Scientist: This site on a DUF4249 family protein from Ignavibacteria mixes aromatic rings with charged and amide side chains. How does a nanobody cover the greasy parts while satisfying the polar groups beside them?

The target is: MKKFLEILLITTMLLFFSLSCREEVIEPNIFVENVNDPVQLNERNSYTFLLNANSFSMDLTVFPFINSSRSRISVTLIDYQAGYAKLTIQDYDNRERYTYFAAEDISLYTDIIDGYIPESVIIRTEDFSGKIKIELRKSL

The starting nanobody is: EVQLVESGGGLVQAGGSLGLSCSASGLTVSDAYMGWYRQAPGKQREFVARILWDDTTNYADTVKGRFTISRDNAKNTVYLQMNSLKPEDTAVYYCSSRTLEGGEYWGQGTLVTVSS

Colleague: Every structure and outcome here is computed, and none is measured. Numbering runs sequentially along each chain, without an antibody scheme. Each candidate is built on the best design so far, the incumbent, and compared with it.

Scientist: I'm thinking about W53S in the binder's CDR2. Worth it?

Colleague: Probably not; binding is predicted to fall. Trp53 lies against the target's Arg44, Asn45, Phe65 and Asn67. Serine is probably too small to cover that patch, though this candidate cannot be placed on the target reliably.

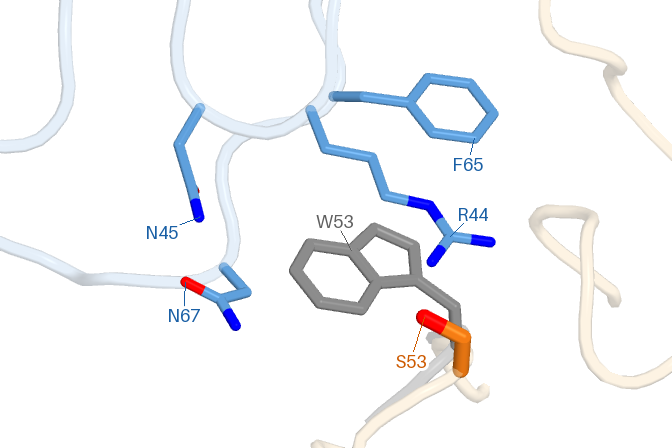
W53S laid onto the earlier design's pose near target Arg44, Asn45, Phe65 and Asn67, with the old side chain gray, the new one orange and target residues blue. These views use one predicted model apiece and draw its polar contacts as dashes; only those that persist from model to model count as bonds in the text.

Scientist: Is Y33R, in CDR1, tolerated without loss of affinity?

Colleague: Yes, and predicted affinity even improves greatly. Tyr33 touches target Phe65 and hydrogen-bonds to the backbone of Pro64 and Ile66. Arg33 gives up the Ile66 bond but adds contact with target Phe63, plus a salt bridge and a backbone hydrogen bond to Glu119. Binder Arg98 loses its own bridge to that glutamate. Arginine seems to suit the spot because its long stem lies along rings while its tip reaches an acid. This becomes the incumbent.

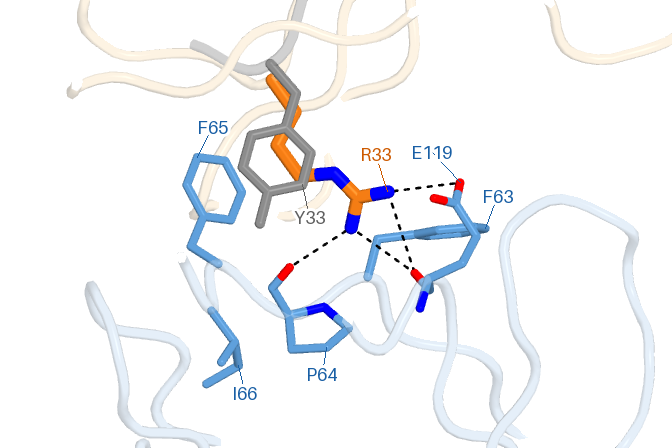
Y33R with target Phe63, Pro64, Phe65, Ile66 and Glu119.

Scientist: Is T99Y, in CDR3, predicted to improve on the incumbent?

Colleague: No, it is a large step backward. Either side chain only grazes target Phe65. Binder Arg33, however, loses its contact with target Phe63 and its bond to the Glu119 backbone, so the harm may be indirect.

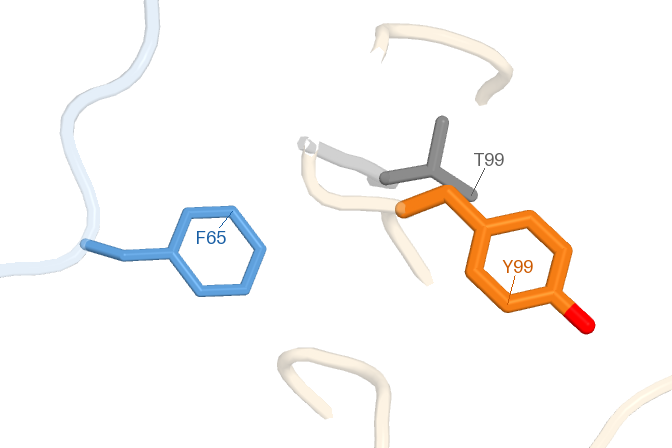
T99Y with target Phe65.

Scientist: What about R50W in CDR2? Is it worth making?

Colleague: Probably, yes. A gain in binding is predicted. Arg50 forms a salt bridge with target Glu119, whereas Trp50 hydrogen-bonds to it and rests on Ile117. Binder Leu52 and Ala60 also reach target Phe65 and Tyr92, respectively. The added nonpolar contact may outweigh binder Arg33 losing its backbone bonds and its contact with target Phe63. The replacement is kept.

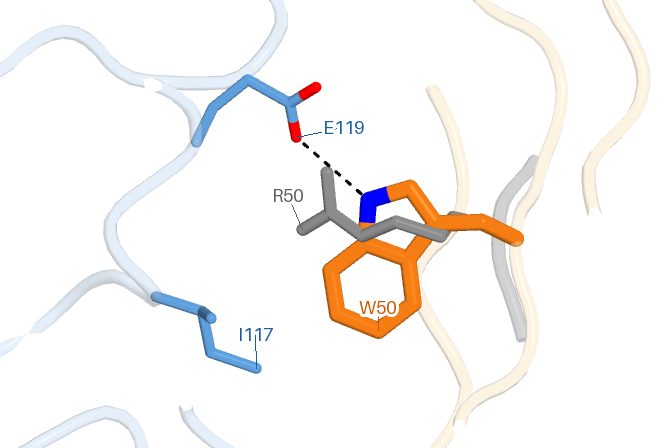
R50W with target Ile117 and Glu119.

Scientist: Does the binder tolerate W53H without losing affinity?

Colleague: No, predicted affinity drops sharply. His53 holds on to target Arg44 but misses Asn45, Phe65 and Asn67. In this setting, the smaller ring apparently cannot span the patch.

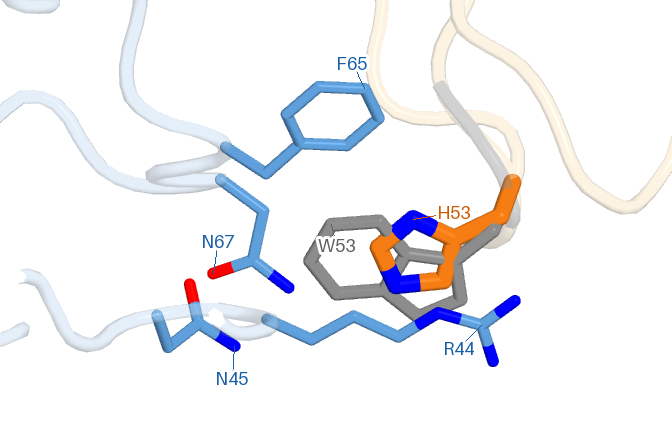
W53H with target Arg44, Asn45, Phe65 and Asn67.

Scientist: Would W53D be an improvement on the incumbent?

Colleague: No, a major setback is predicted. Asp53 forms a salt bridge with target Arg44 but abandons the rest of tryptophan's patch, and binder Asp31 loses its bridge to the same arginine. Exchanging one charge pair for another seems poor compensation for the uncovered surface.

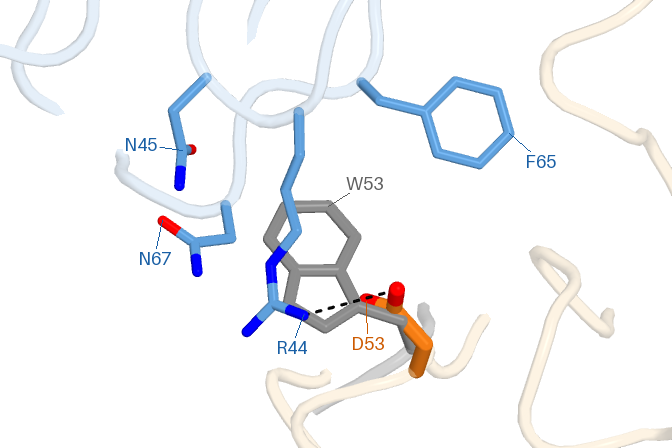
W53D with target Arg44, Asn45, Phe65 and Asn67.

Scientist: Is L100V in CDR3 worth a try?

Colleague: Probably not; binding is predicted to fall steeply. Leu100 sits against target Asn42, Glu43 and Phe65. Valine, a carbon shorter, no longer meets Asn42, which suggests that reach matters here as well as hydrophobicity.

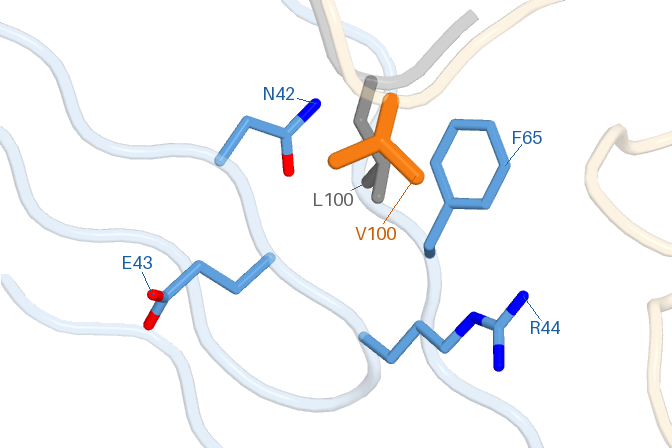
L100V with target Asn42, Glu43, Arg44 and Phe65.

Scientist: Is the reversion R33Y tolerated?

Colleague: No, much of the predicted affinity is lost. Tyr33 touches target Phe65 and Tyr92 but cannot replace arginine's salt bridge to Glu119, and binder Trp50 loses its hydrogen bond there too. Binder Arg98 regains its bridge, so the positive charge appears more useful at position 33.

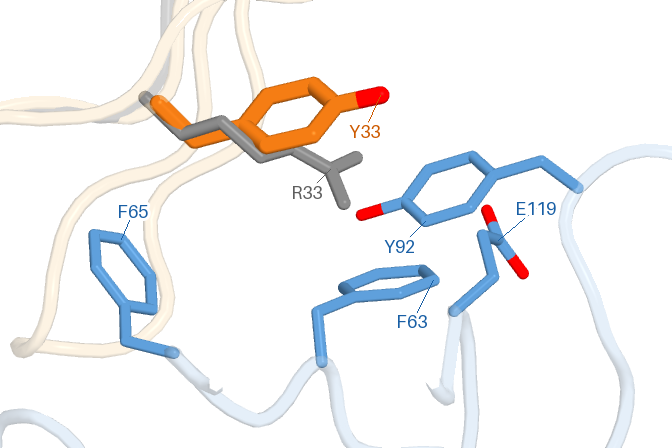
R33Y with target Phe63, Phe65, Tyr92 and Glu119.

Scientist: Does L52F/R98G/L100E, spanning CDR2 and CDR3, improve on the incumbent?

Colleague: No, it is predicted to be far worse. Phe52 trades target Phe65 for Ile66, Gly98 leaves target Phe63, and Glu100 exchanges target Asn42 and Glu43 for a salt bridge with Arg44. Binder Arg33 and Trp50 also lose their polar links to target Glu119. No single replacement can be assigned the blame.

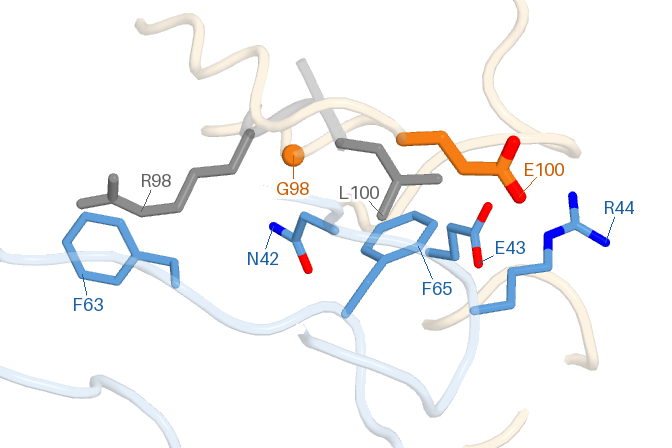
R98G/L100E with target Asn42, Glu43, Arg44, Phe63 and Phe65.

Scientist: I'm thinking about R98I by itself. Worth it?

Colleague: Probably, yes. Stronger binding is expected. Isoleucine rests on target Phe63 as arginine does. Meanwhile binder Arg33 recovers its bond to the backbone of target Glu119, and framework Tyr37 of the binder hydrogen-bonds to that residue too. With Arg33 supplying the charge, position 98 plausibly needs only a nonpolar surface. This is the new incumbent.

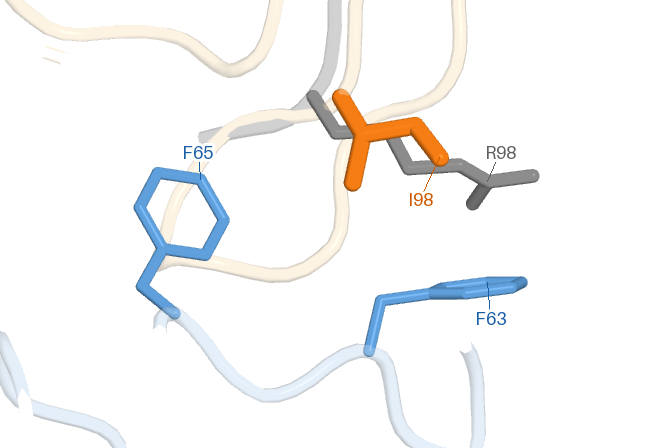
R98I with target Phe63 and Phe65.

Scientist: With Ile98 in the binder, is W53H tolerated?

Colleague: No, a large loss of affinity is predicted. Of tryptophan's partners on the target, histidine again retains only Arg44. Binder Leu52 picks up target Phe65, evidently without making up the difference.

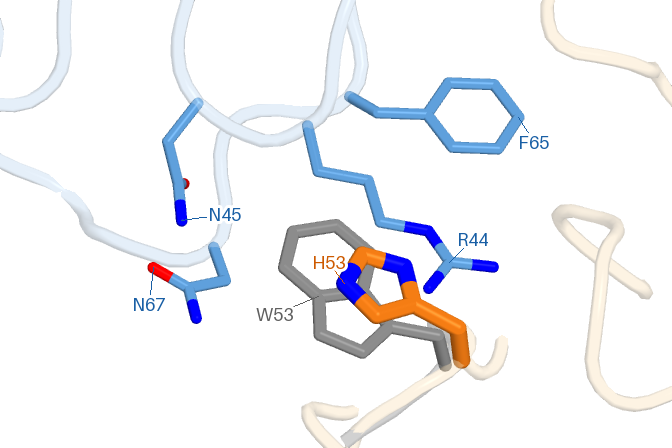
W53H with target Arg44, Asn45, Phe65 and Asn67.

Scientist: Is W50I/W53H/T56V, all in CDR2, predicted to beat the incumbent?

Colleague: Yes, it is an improvement, and all three replacements carry forward. Ile50 meets target Tyr92 instead of Ile117 and Glu119, while Val56 touches target Asn67 as threonine does. His53 now covers tryptophan's whole patch and hydrogen-bonds to target Asn45 and Asn67. The binder's Ser30 backbone bonds to target Arg44, and binder Arg33 bonds to target Tyr92 and the Pro64 backbone. The neighboring changes may let the loop settle where histidine fits, but the gain belongs to the set.

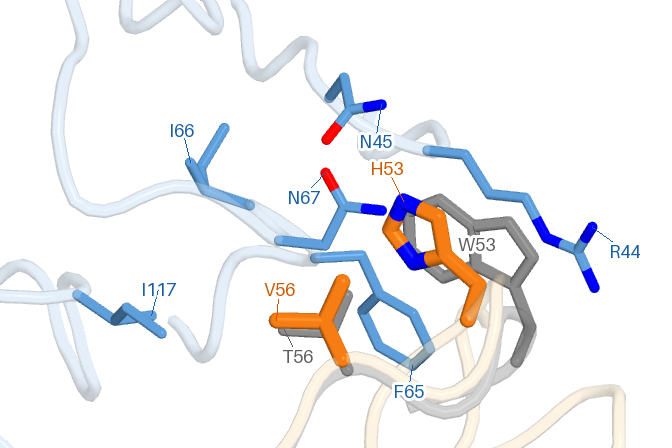
W53H/T56V with target Arg44, Asn45, Phe65, Ile66, Asn67 and Ile117.

Scientist: Would R33I be worthwhile?

Colleague: Probably not; weaker binding is predicted. Ile33 keeps target Phe65 but loses Phe63, Tyr92, the backbone hydrogen bonds and the Glu119 salt bridge. A purely nonpolar side chain seems to do only part of arginine's job.

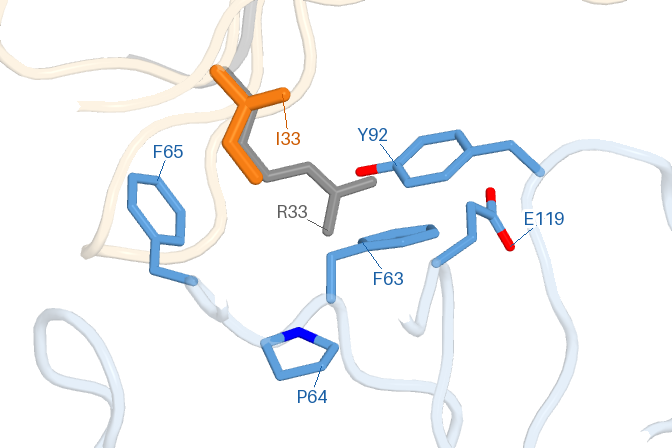
R33I with target Phe63, Pro64, Phe65, Tyr92 and Glu119.

Scientist: Can the binder take H53S without loss of affinity?

Colleague: No, modelled affinity falls a long way. Ser53 still hydrogen-bonds to target Asn67, but the ring's packing and its bond to Asn45 vanish, as does the bond from binder Ser30 to target Arg44. Bonding to Asn67 without covering the patch appears insufficient.

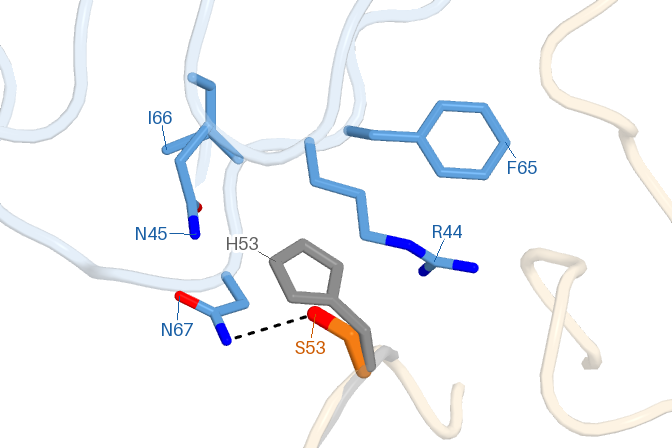
H53S with target Arg44, Asn45, Phe65, Ile66 and Asn67.

Scientist: Is A32Y, in CDR1, an advance on the incumbent?

Colleague: No, it is predicted to be much worse. Alanine and tyrosine alike only brush target Phe65, so the contacts do not explain the loss.

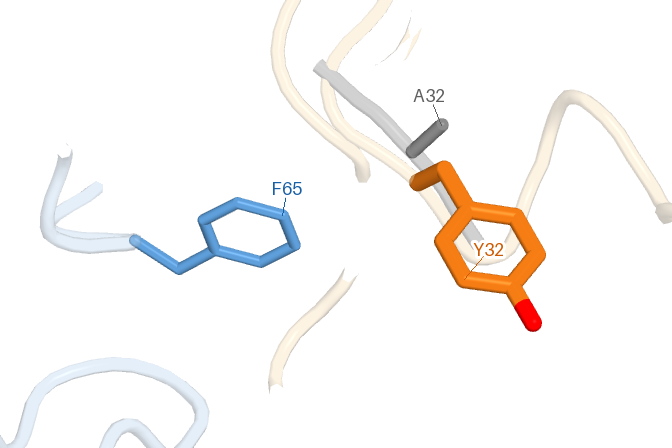
A32Y with target Phe65.

Scientist: Which design comes out best overall?

Colleague: The one carrying Y33R/R50I/W53H/T56V/R98I relative to the start. It is predicted to bind far better than the starting nanobody, and its interface is modelled with confidence.

Its sequence is: EVQLVESGGGLVQAGGSLGLSCSASGLTVSDARMGWYRQAPGKQREFVAIILHDDVTNYADTVKGRFTISRDNAKNTVYLQMNSLKPEDTAVYYCSSITLEGGEYWGQGTLVTVSS

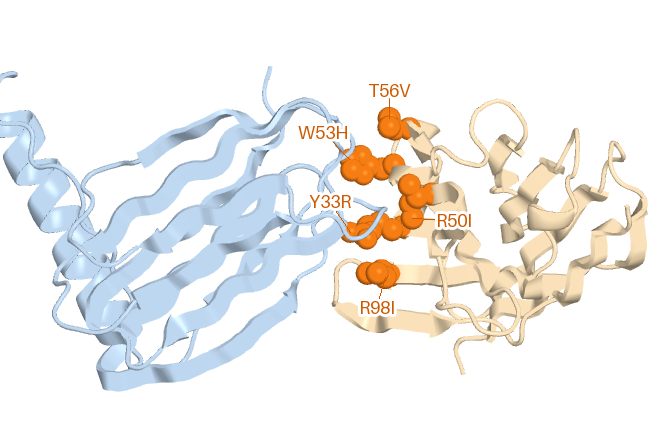
The whole final complex, with the target pale blue, the binder pale orange and side chains that differ from the start as orange spheres.

Scientist: So what does this target want from a binder?

Colleague: The predictions favor arginine at binder position 33, lying against target Phe63, Phe65 and Tyr92 while pairing with Glu119. At position 53 they favor a ring that covers target Arg44, Asn45, Phe65 and Asn67. Tryptophan does that, whereas histidine manages it only in the candidate that also brings binder Ile50 and Val56. Nonpolar side chains flank these anchors, with Ile50 on target Tyr92, Ile98 on target Phe63 and Leu100 across target Asn42, Glu43 and Phe65. Binder Asp31 pairs with target Arg44, though no replacement tests its value.

The predictions argue against tyrosine or isoleucine at binder position 33, serine or aspartate at 53, shortening Leu100 to valine, and tyrosine at 32 or 99, where it finds almost nothing of the target to touch. They also favor judging a replacement together with its neighbors, since the same histidine can fit poorly in one loop and well in another.